# Reading the interface between a minibinder and a histidine phosphatase

The surface this binder covers combines an exposed run of glutamates with hydrophobic patches built from tryptophan, valine, leucine and isoleucine, mostly in loops. It belongs to a histidine phosphatase family protein from Propionibacteriaceae.

Target sequence: MILHLLRHGQSVWNVEERVQGQTHHVPLTGTGVRQAEEARDRLAGLPLAAILSSDQVRARQTADVVAAAHALQVRETVLLREQGLGSLEGKHYGELEEEAPPEGVHVSEVRWGGGESLSDVAARLRILVAGLRAEFADSDQVLLVSHGDTLRVLVAILDGGGHRDVDWVTYITWPNGHVETRALDAGEPGRAGRSEGTAEPAH

The starting design is a helical minibinder of 81 residues: KEKTDSIKALEKKVREKFKDDPEAKEDLLEVIDMKVEADSIEEYREFYDKYQEVFDKYKDNPKVKKMFFLFWLNLYILPNI

Computed backbone of the complex, before any changes:
């Protein structure tokens, strides 16, 4: 299948430079809505089988703009939420205090603010990917509407890596409303035991 | 390029925390400046290479290690450490 990955449009807290994480209520700006409309136009005419979105308002609002052009209902999932940043959520970036990772812990595996690590994000994204492979065929195209850090980890997973394999250089160039495209192979019934059956006419 | 309020605050914190270590101070400020000035994928690669170099150079410096978190959130990038 083909996955289209859409980073939500600009939010009010993107402008205010506040840590968002899994905050629910932060809406798009007028610029954020325009970015969603540009993404809608780029995705127009694609034969989307589904639109899945984070349930966080900034992602859902972005997904609703695209869905209006495709005559699809948005399906919400918590698996597409941003990295949870716990007690840091709502703080201005300029007010953050420096903090070292715990000794012997890779920075991508720290649960900052008592939230999620990037390893925790990767774990829930592997559940998402497994669900997509079970539901959709190789000919299907699916839109996923999500957040910056979550989508960076998802692309690393789709490229055959994990939370330590994020391409931070490429992803730093991803604005709000950016669309990234990746292939994902659909799940095949009984692949290990069916290699012989797949070569046989039985399936 | 115009610096955001969060970037100015990060620079101020580097200047204050590293006033007694001018080499680390200048290395960290250069990382910030390269990110702010970057305008192409190649310039972002140069920034990231410098970022990795600085945090590797100071991997045993506790004050620099404490800055990883702030650099991550303000520059949207993790070092590979």
């Amino acid at each position: 299948m083909i996955l289209h990955l859409l980073r939500h449009g600009q939010s009010v807290w993107n402008v205010e430079e506040r840590v968002q994480g899994q905050t629910h209520h932060v809406p798009l700006t007028g610029t954020g809505v325009r970015q969603a409309e540009e993404a809608r136009d780029r995705l127009a005419g694609l034969p989307l089988a589904a639109i899945l979105s984070s349930d966080q308002v900034r992602a859902r609002q972005t997904a609703d703009v695209v869905a209006a052009a495709h005559a699809l209902q948005v399906r919400e999932t918590v698996l597409l939420r941003e990295q949870g940043l716990g007690s840091l959520e709502g703080k201005h970036y300029g007010e953050l205090e420096e903090e070292a990772p715990p000794e012997g812990v890779h920075v991508s595996e720290v649960r900052w603010g008592g939230g999620e690590s990037l390893s925790d994000v990767a774990a829930r994204l592997r559940i998402l990917v497994a669900g997509l492979r079970a539901e959709f065929a190789d000919s299907d195209q699916v839109l996923l509407v999500s957040h910056g850090d979550t989508l960076r980890v998802l692309v690393a997973i789709l490229d055959g890596g994990g939370h330590r394999d994020v391409d931070w250089v490429t992803y730093i160039t991803w604005p709000n409303g950016h669309v990234e495209t990746r292939a994902l192979d659909a799940g095949e019934p009984g692949r290990a035991g069916r290699s012989e059956g797949t070569a046989e006419p039985a399936h | 390029k115009e610096k955001t309020d969060s970037i100015k605050a990060l620079e101020k914190k580097v200047r204050e925390k590293f006033k007694d270590d001018p080499e680390a101070k200048e290395d960290l400020l250069e990382v910030i400046d390269m990110k702010v000035e970057a305008d192409s994928i190649e310039e972002y690669r140069e920034f990231y290479d410098k970022y990795q170099e600085v945090f590797d150079k100071y991997k045993d410096n506790p004050k620099v290690k404490k800055m990883f978190f702030l650099f991550w959130l303000n520059l949207y990038i993790l070092p590979n450490i």

All structures here are computed, and each outcome comes from comparing predicted interfaces, with nothing measured. Every mutant is built on the current lead, the best binder up to that point.

## 1. p.Leu70Asp

Against the starting design, p.Leu70Asp is predicted to bind far more weakly. Binder Leu70, in helix 4, rests against target Leu96, Glu97 and Glu98; with aspartate there, the binder cannot be placed reliably. The likely cause is that a hydrophobic contact gives way to a negative charge beside the glutamates. The starting design remains the current lead.

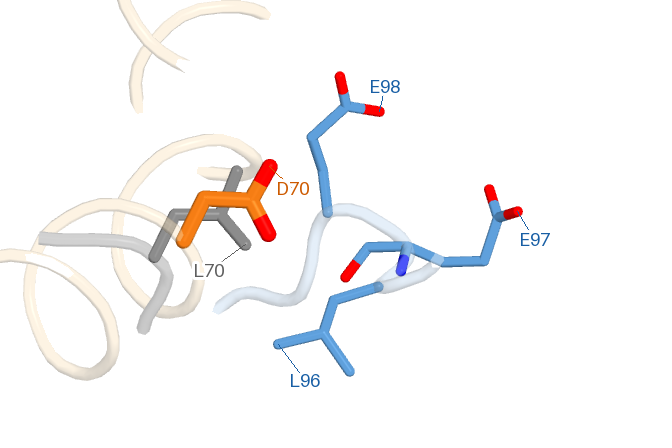
Binder p.Leu70Asp, with the old side chain in gray, the new one in orange, and target Leu96, Glu97 and Glu98 in blue. Each close-up shows one of several predicted models, with close polar atoms joined by dashes; the text counts only contacts that most of the models share.

## 2. p.Lys65Arg

In the binder, p.Lys65Arg is expected to leave affinity essentially intact. The helix 4 lysine only grazes target Glu99 and Ala100, whereas arginine hydrogen bonds to the backbone of target Pro101. Losses elsewhere, including the salt bridge from binder Lys13 to target Glu97, may offset that gain. The mutation is not kept.

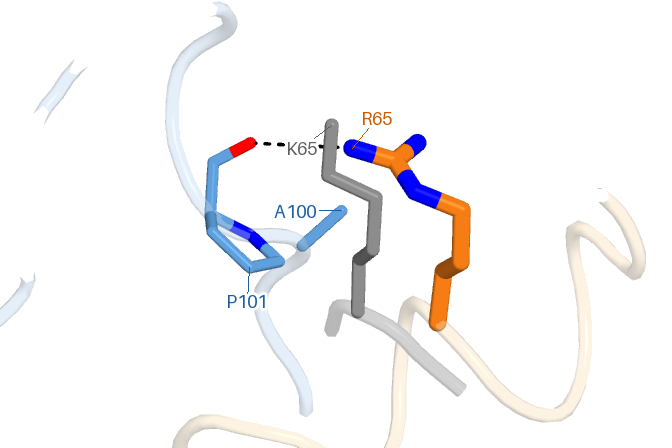
Binder p.Lys65Arg beside target Ala100 and Pro101.

## 3. p.Ala9Trp, p.Lys65Phe and p.Ile81Lys

Taken together, p.Ala9Trp, p.Lys65Phe and p.Ile81Lys are predicted to make binding far less tight. Binder Trp9 and Phe65 lie against target Gly94 and Pro101, respectively, where their predecessors made only glancing contacts. At the binder's C-terminus, Lys81 brushes target Arg7 and Trp174, whereas isoleucine had no stable partner. Repulsion from that arginine is plausible, but no single mutation can be blamed, and all are dropped.

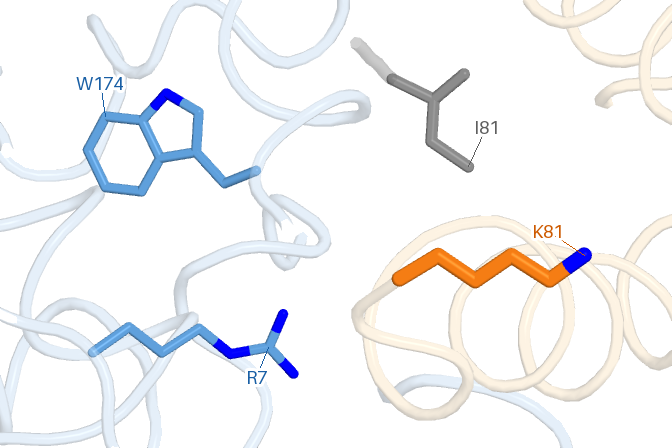
Binder p.Ile81Lys near target Arg7 and Trp174, with the old binder overlaid on the new pose.

## 4. p.Leu78Tyr

The p.Leu78Tyr mutant shows roughly unchanged binding in the prediction. Leucine, in the binder's C-terminal loop, has no consistent contact here, while tyrosine reaches target Val107, Ser108, Leu118 and Trp168. The contacts do not explain why this extra packing brings no benefit. Leucine stays.

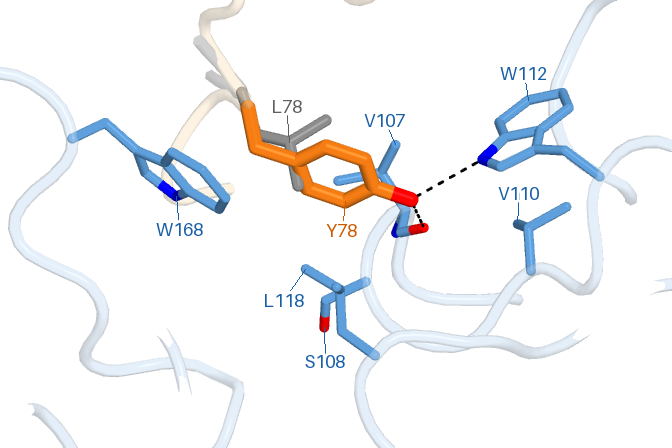
Binder p.Leu78Tyr among target Val107, Ser108, Leu118 and Trp168.

## 5. p.Asp5Pro, p.Trp72Tyr and p.Tyr76Leu

Compared with the current lead, p.Asp5Pro, p.Trp72Tyr and p.Tyr76Leu give stronger predicted binding. In binder helix 4, Tyr72 keeps the tryptophan's contact with target Trp112 and adds target Val107. Binder Leu76 turns marginal contacts into packing against target Trp168 and a backbone hydrogen bond to target Arg152. Binder position 5 skims target Glu17 either way. A better fit along helix 4 seems likely, though the credit cannot be divided. This mutant becomes the current lead.

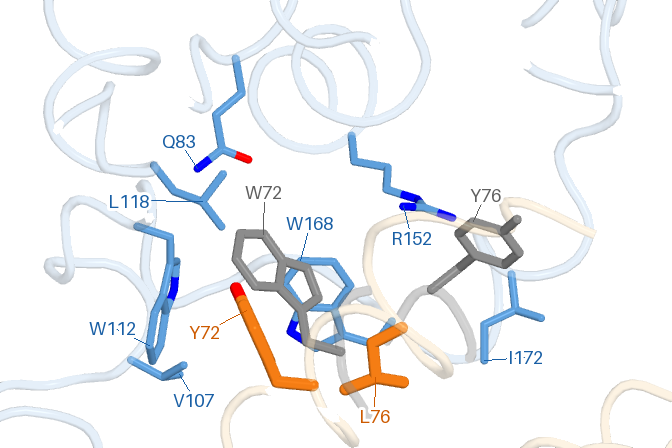
Binder p.Trp72Tyr and p.Tyr76Leu with target Val107, Trp112, Arg152 and Trp168.

## 6. p.Lys13Asn and p.Met67Arg

Introducing p.Lys13Asn and p.Met67Arg is expected to lower affinity. In binder helix 1, Asn13 loses the lysine's salt bridge to target Glu98. In helix 4, Arg67 forms its own bridge to that glutamate, which methionine scarcely reached. Charge pairs at this acidic loop may therefore not be interchangeable. Neither mutation is kept.

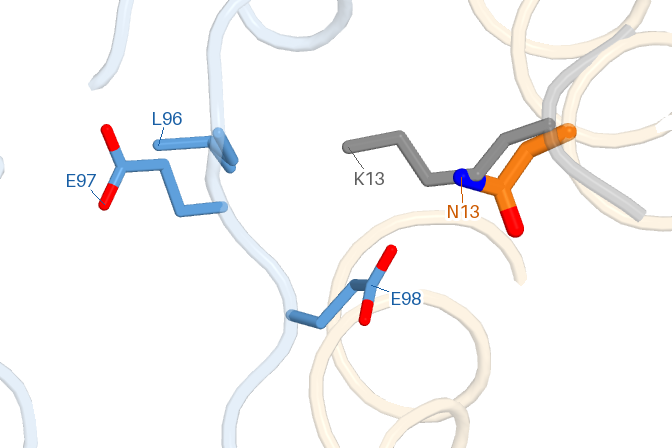
Binder p.Lys13Asn facing target Leu96, Glu97 and Glu98.

## 7. p.Pro5Asn and p.Lys17Trp

As modelled, the mutant with p.Pro5Asn and p.Lys17Trp may well bind as tightly as the current lead. Binder position 5 still only grazes target Glu17, and binder Trp17 gives up the lysine's salt bridge to target Glu98 without finding another partner. That bridge from helix 1 appears dispensable. The current lead stands.

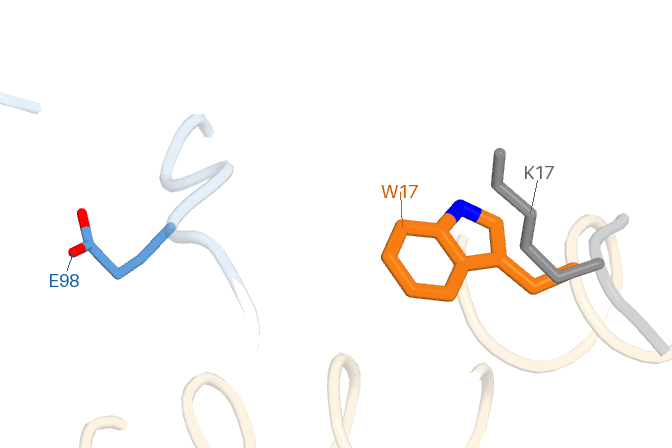
Binder p.Lys17Trp with target Glu98.

## 8. p.Arg45Lys and p.Tyr72Val

The mutant carrying p.Arg45Lys and p.Tyr72Val shows poorer predicted binding. Binder Lys45, in helix 3, meets target Val169 as arginine did, and binder Val72 still touches target Val107 and Trp112. Their surroundings change, however: binder Leu73 and Ile77 pick up target Trp112, while binder Leu76 loses target Trp168 and binder Ile77 loses target Asp149. The smaller valine may let helix 4 settle less favorably. Both mutations are set aside.

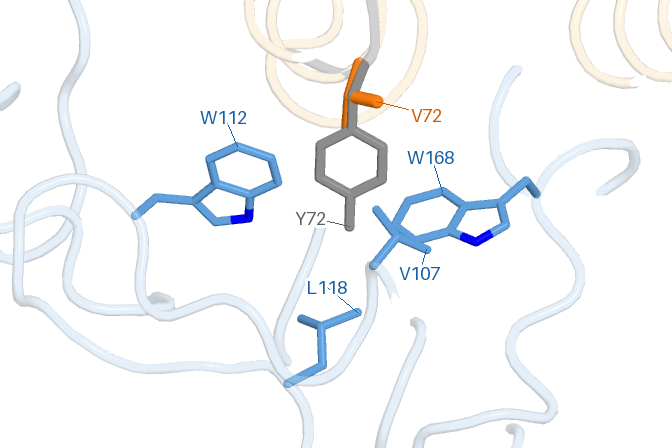
Binder p.Tyr72Val with target Val107, Trp112, Leu118 and Trp168.

## 9. p.Tyr72Ser

Relative to the current lead, p.Tyr72Ser is computed to bind more weakly. Serine loses the tyrosine's packing against target Val107 and Trp112, presumably being too short and polar for this hydrophobic patch. Here the effect belongs to binder position 72 alone, and tyrosine stays.

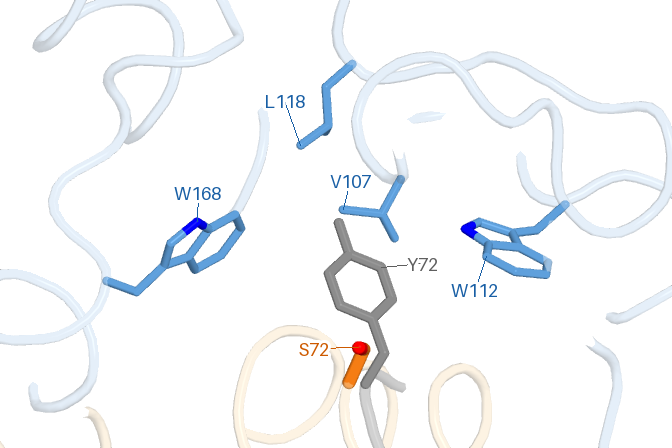
Binder p.Tyr72Ser opposite target Val107, Trp112, Leu118 and Trp168.

## 10. p.Ser6Asn, p.Arg45Lys and p.Tyr72Leu

In combination, p.Ser6Asn, p.Arg45Lys and p.Tyr72Leu are expected to lower affinity sharply. Binder Asn6, in helix 1, loses the serine's side-chain hydrogen bond to target Glu17 and bonds to the backbone of target Gly94 instead. Binder Lys45 nearly lets go of target Val169, and binder Leu72 retains target Trp112 but not Val107. These losses may add up, and the mutant is discarded.

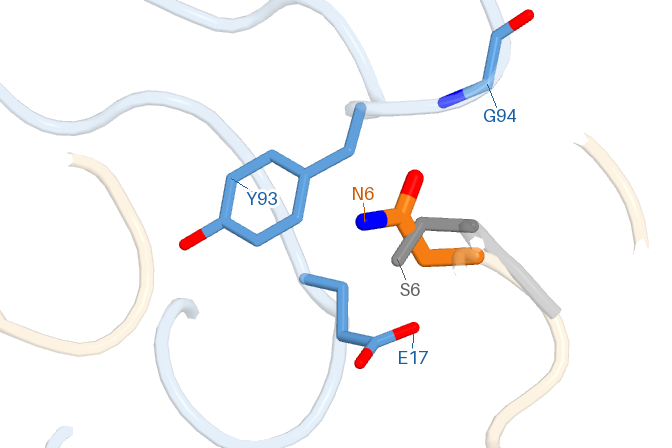
Binder p.Ser6Asn beside target Glu17, Tyr93 and Gly94.

## 11. p.Ile81Gln

On its own, p.Ile81Gln is predicted to bind more tightly than the current lead. Where isoleucine had no settled contact, binder Gln81 hydrogen bonds through its backbone to target Arg7 and Asn14. Its side chain bonds to the backbone of target Gly21 and Gln20, and the residue lies against target Glu82. The backbone of binder Pro79 also engages target Arg7. A neutral amide seems to suit this polar pocket and anchor the tail. The mutation is carried forward.

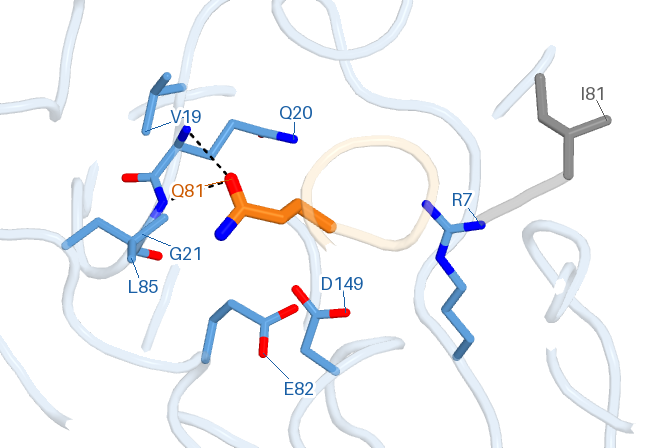
Binder p.Ile81Gln among target Arg7, Gln20, Gly21 and Glu82, with the old binder overlaid on the new pose.

## 12. p.Phe47Tyr and p.Ile77Tyr

The mutant with p.Phe47Tyr and p.Ile77Tyr shows poorer modelled binding. In binder helix 3, Tyr47 largely loses the phenylalanine's contact with target Ile172. In helix 4, Tyr77 keeps target Trp168 and trades target Asp149 for Gln83, Trp112 and Leu118. Binder Lys66 and Phe69 lose contacts too, suggesting that the larger ring displaces their helix. Neither mutation is retained.

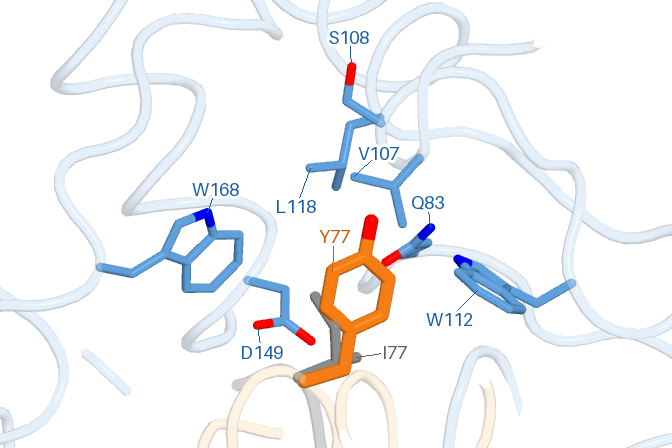
Binder p.Ile77Tyr with target Gln83, Trp112, Leu118, Asp149 and Trp168.

## 13. p.Leu76Met and p.Ile77Trp

Set against the current lead, p.Leu76Met with p.Ile77Trp gives far weaker predicted binding. Binder Met76 stays against target Trp168 but loses the backbone hydrogen bond to target Arg152. Binder Trp77 leaves target Trp168, reaches target Trp112 and Leu118, and hydrogen bonds to target Gln83 and Asp149. Bulk at position 77 may again cost more than its contacts return, although neither mutant isolates it. The current lead is unchanged.

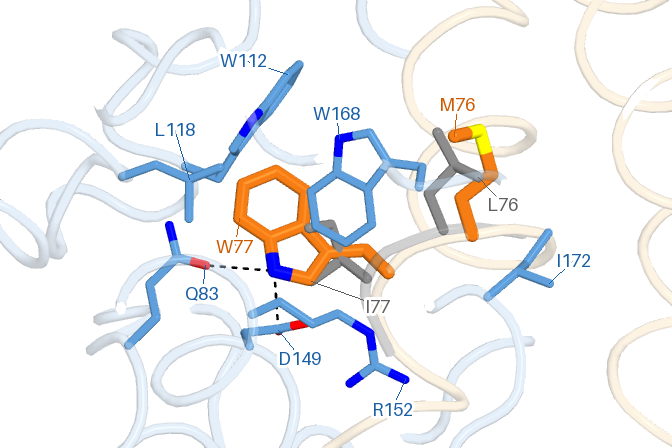
Binder p.Ile77Trp and p.Leu76Met with target Gln83, Trp112, Asp149, Arg152 and Trp168.

## 14. p.Ser6Lys, p.Lys17His and p.Tyr44Met

Placing p.Ser6Lys, p.Lys17His and p.Tyr44Met in the binder is expected to reduce affinity greatly. Binder Lys6 replaces the serine's hydrogen bonds to target Glu17 with a salt bridge, and binder Thr4 loses its bond to the same glutamate. Binder His17 exchanges a salt bridge for a hydrogen bond to target Glu98, while binder Met44 keeps target Ile172 and adds Val169. Disruption around target Glu17 is a plausible cause, as in mutant 10. None is kept.

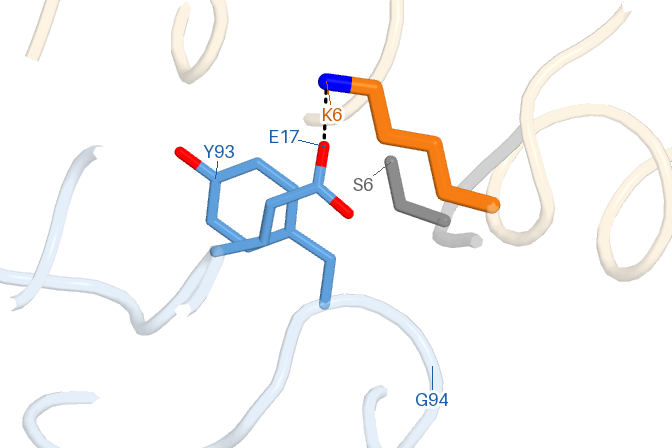
Binder p.Ser6Lys near target Glu17, Tyr93 and Gly94.

## 15. p.Phe69Ser and p.Leu76Phe

Taken as a pair, p.Phe69Ser and p.Leu76Phe are predicted to tighten binding. Binder Ser69 gives up the ring's packing against target Leu88 and Glu97 through Glu99, but keeps target Trp112 and hydrogen bonds to the backbone of target Glu99. Binder Phe76 preserves the leucine's contacts with target Arg152 and Trp168 and adds target Ile172, which binder Phe47 releases. A small polar residue may suit the acidic loop, and a phenyl ring the hydrophobic patch, but their contributions cannot be separated. Both are carried forward.

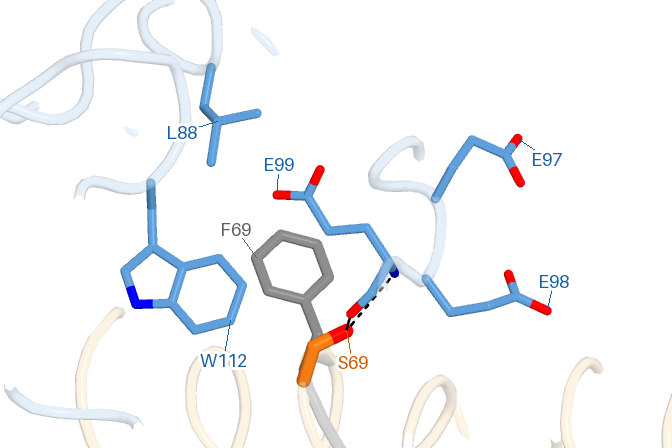
Binder p.Phe69Ser with target Leu88, Glu97, Glu98, Glu99 and Trp112.

## What the predictions favor

The best design overall is mutant 15, which is predicted to bind far better than the start. It carries p.Asp5Pro, p.Phe69Ser, p.Trp72Tyr, p.Tyr76Phe and p.Ile81Gln.

Final sequence: KEKTPSIKALEKKVREKFKDDPEAKEDLLEVIDMKVEADSIEEYREFYDKYQEVFDKYKDNPKVKKMFSLFYLNLFILPNQ

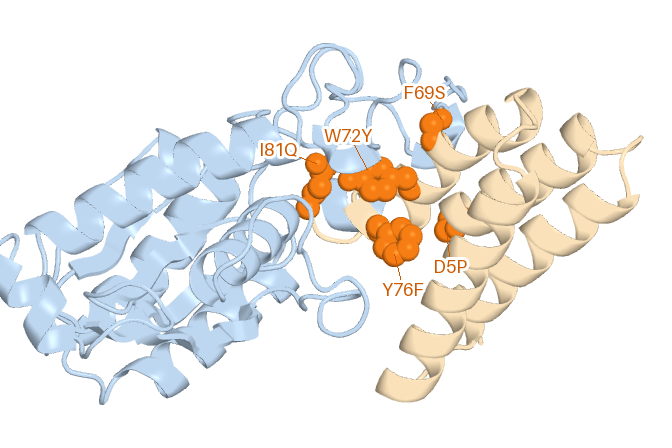
The whole final complex, with the target pale blue, the binder pale orange and the side chains that differ from the start as orange spheres.

The predictions favor an interface carried by binder helix 4 and the tail beyond it. The clearest preferences in the binder are hydrophobic Leu70 against target Leu96 through Glu98, aromatic Tyr72 against target Val107 and Trp112, and neutral, polar Gln81 beside target Arg7. Combined mutations suggest, less firmly, serine at binder positions 6 and 69, lysine at 13, phenylalanine at 76 and a compact hydrophobic residue at 77. Binder positions 5, 17 and 78 look more tolerant.

The predictions argue against an acid at binder position 70 or a small side chain at 72, and more tentatively against large aromatics at 77, longer residues at 6 and a positive charge at 81. Extra contacts alone are a poor guide on this surface, so each needs weighing against what the rest of the binder gives up.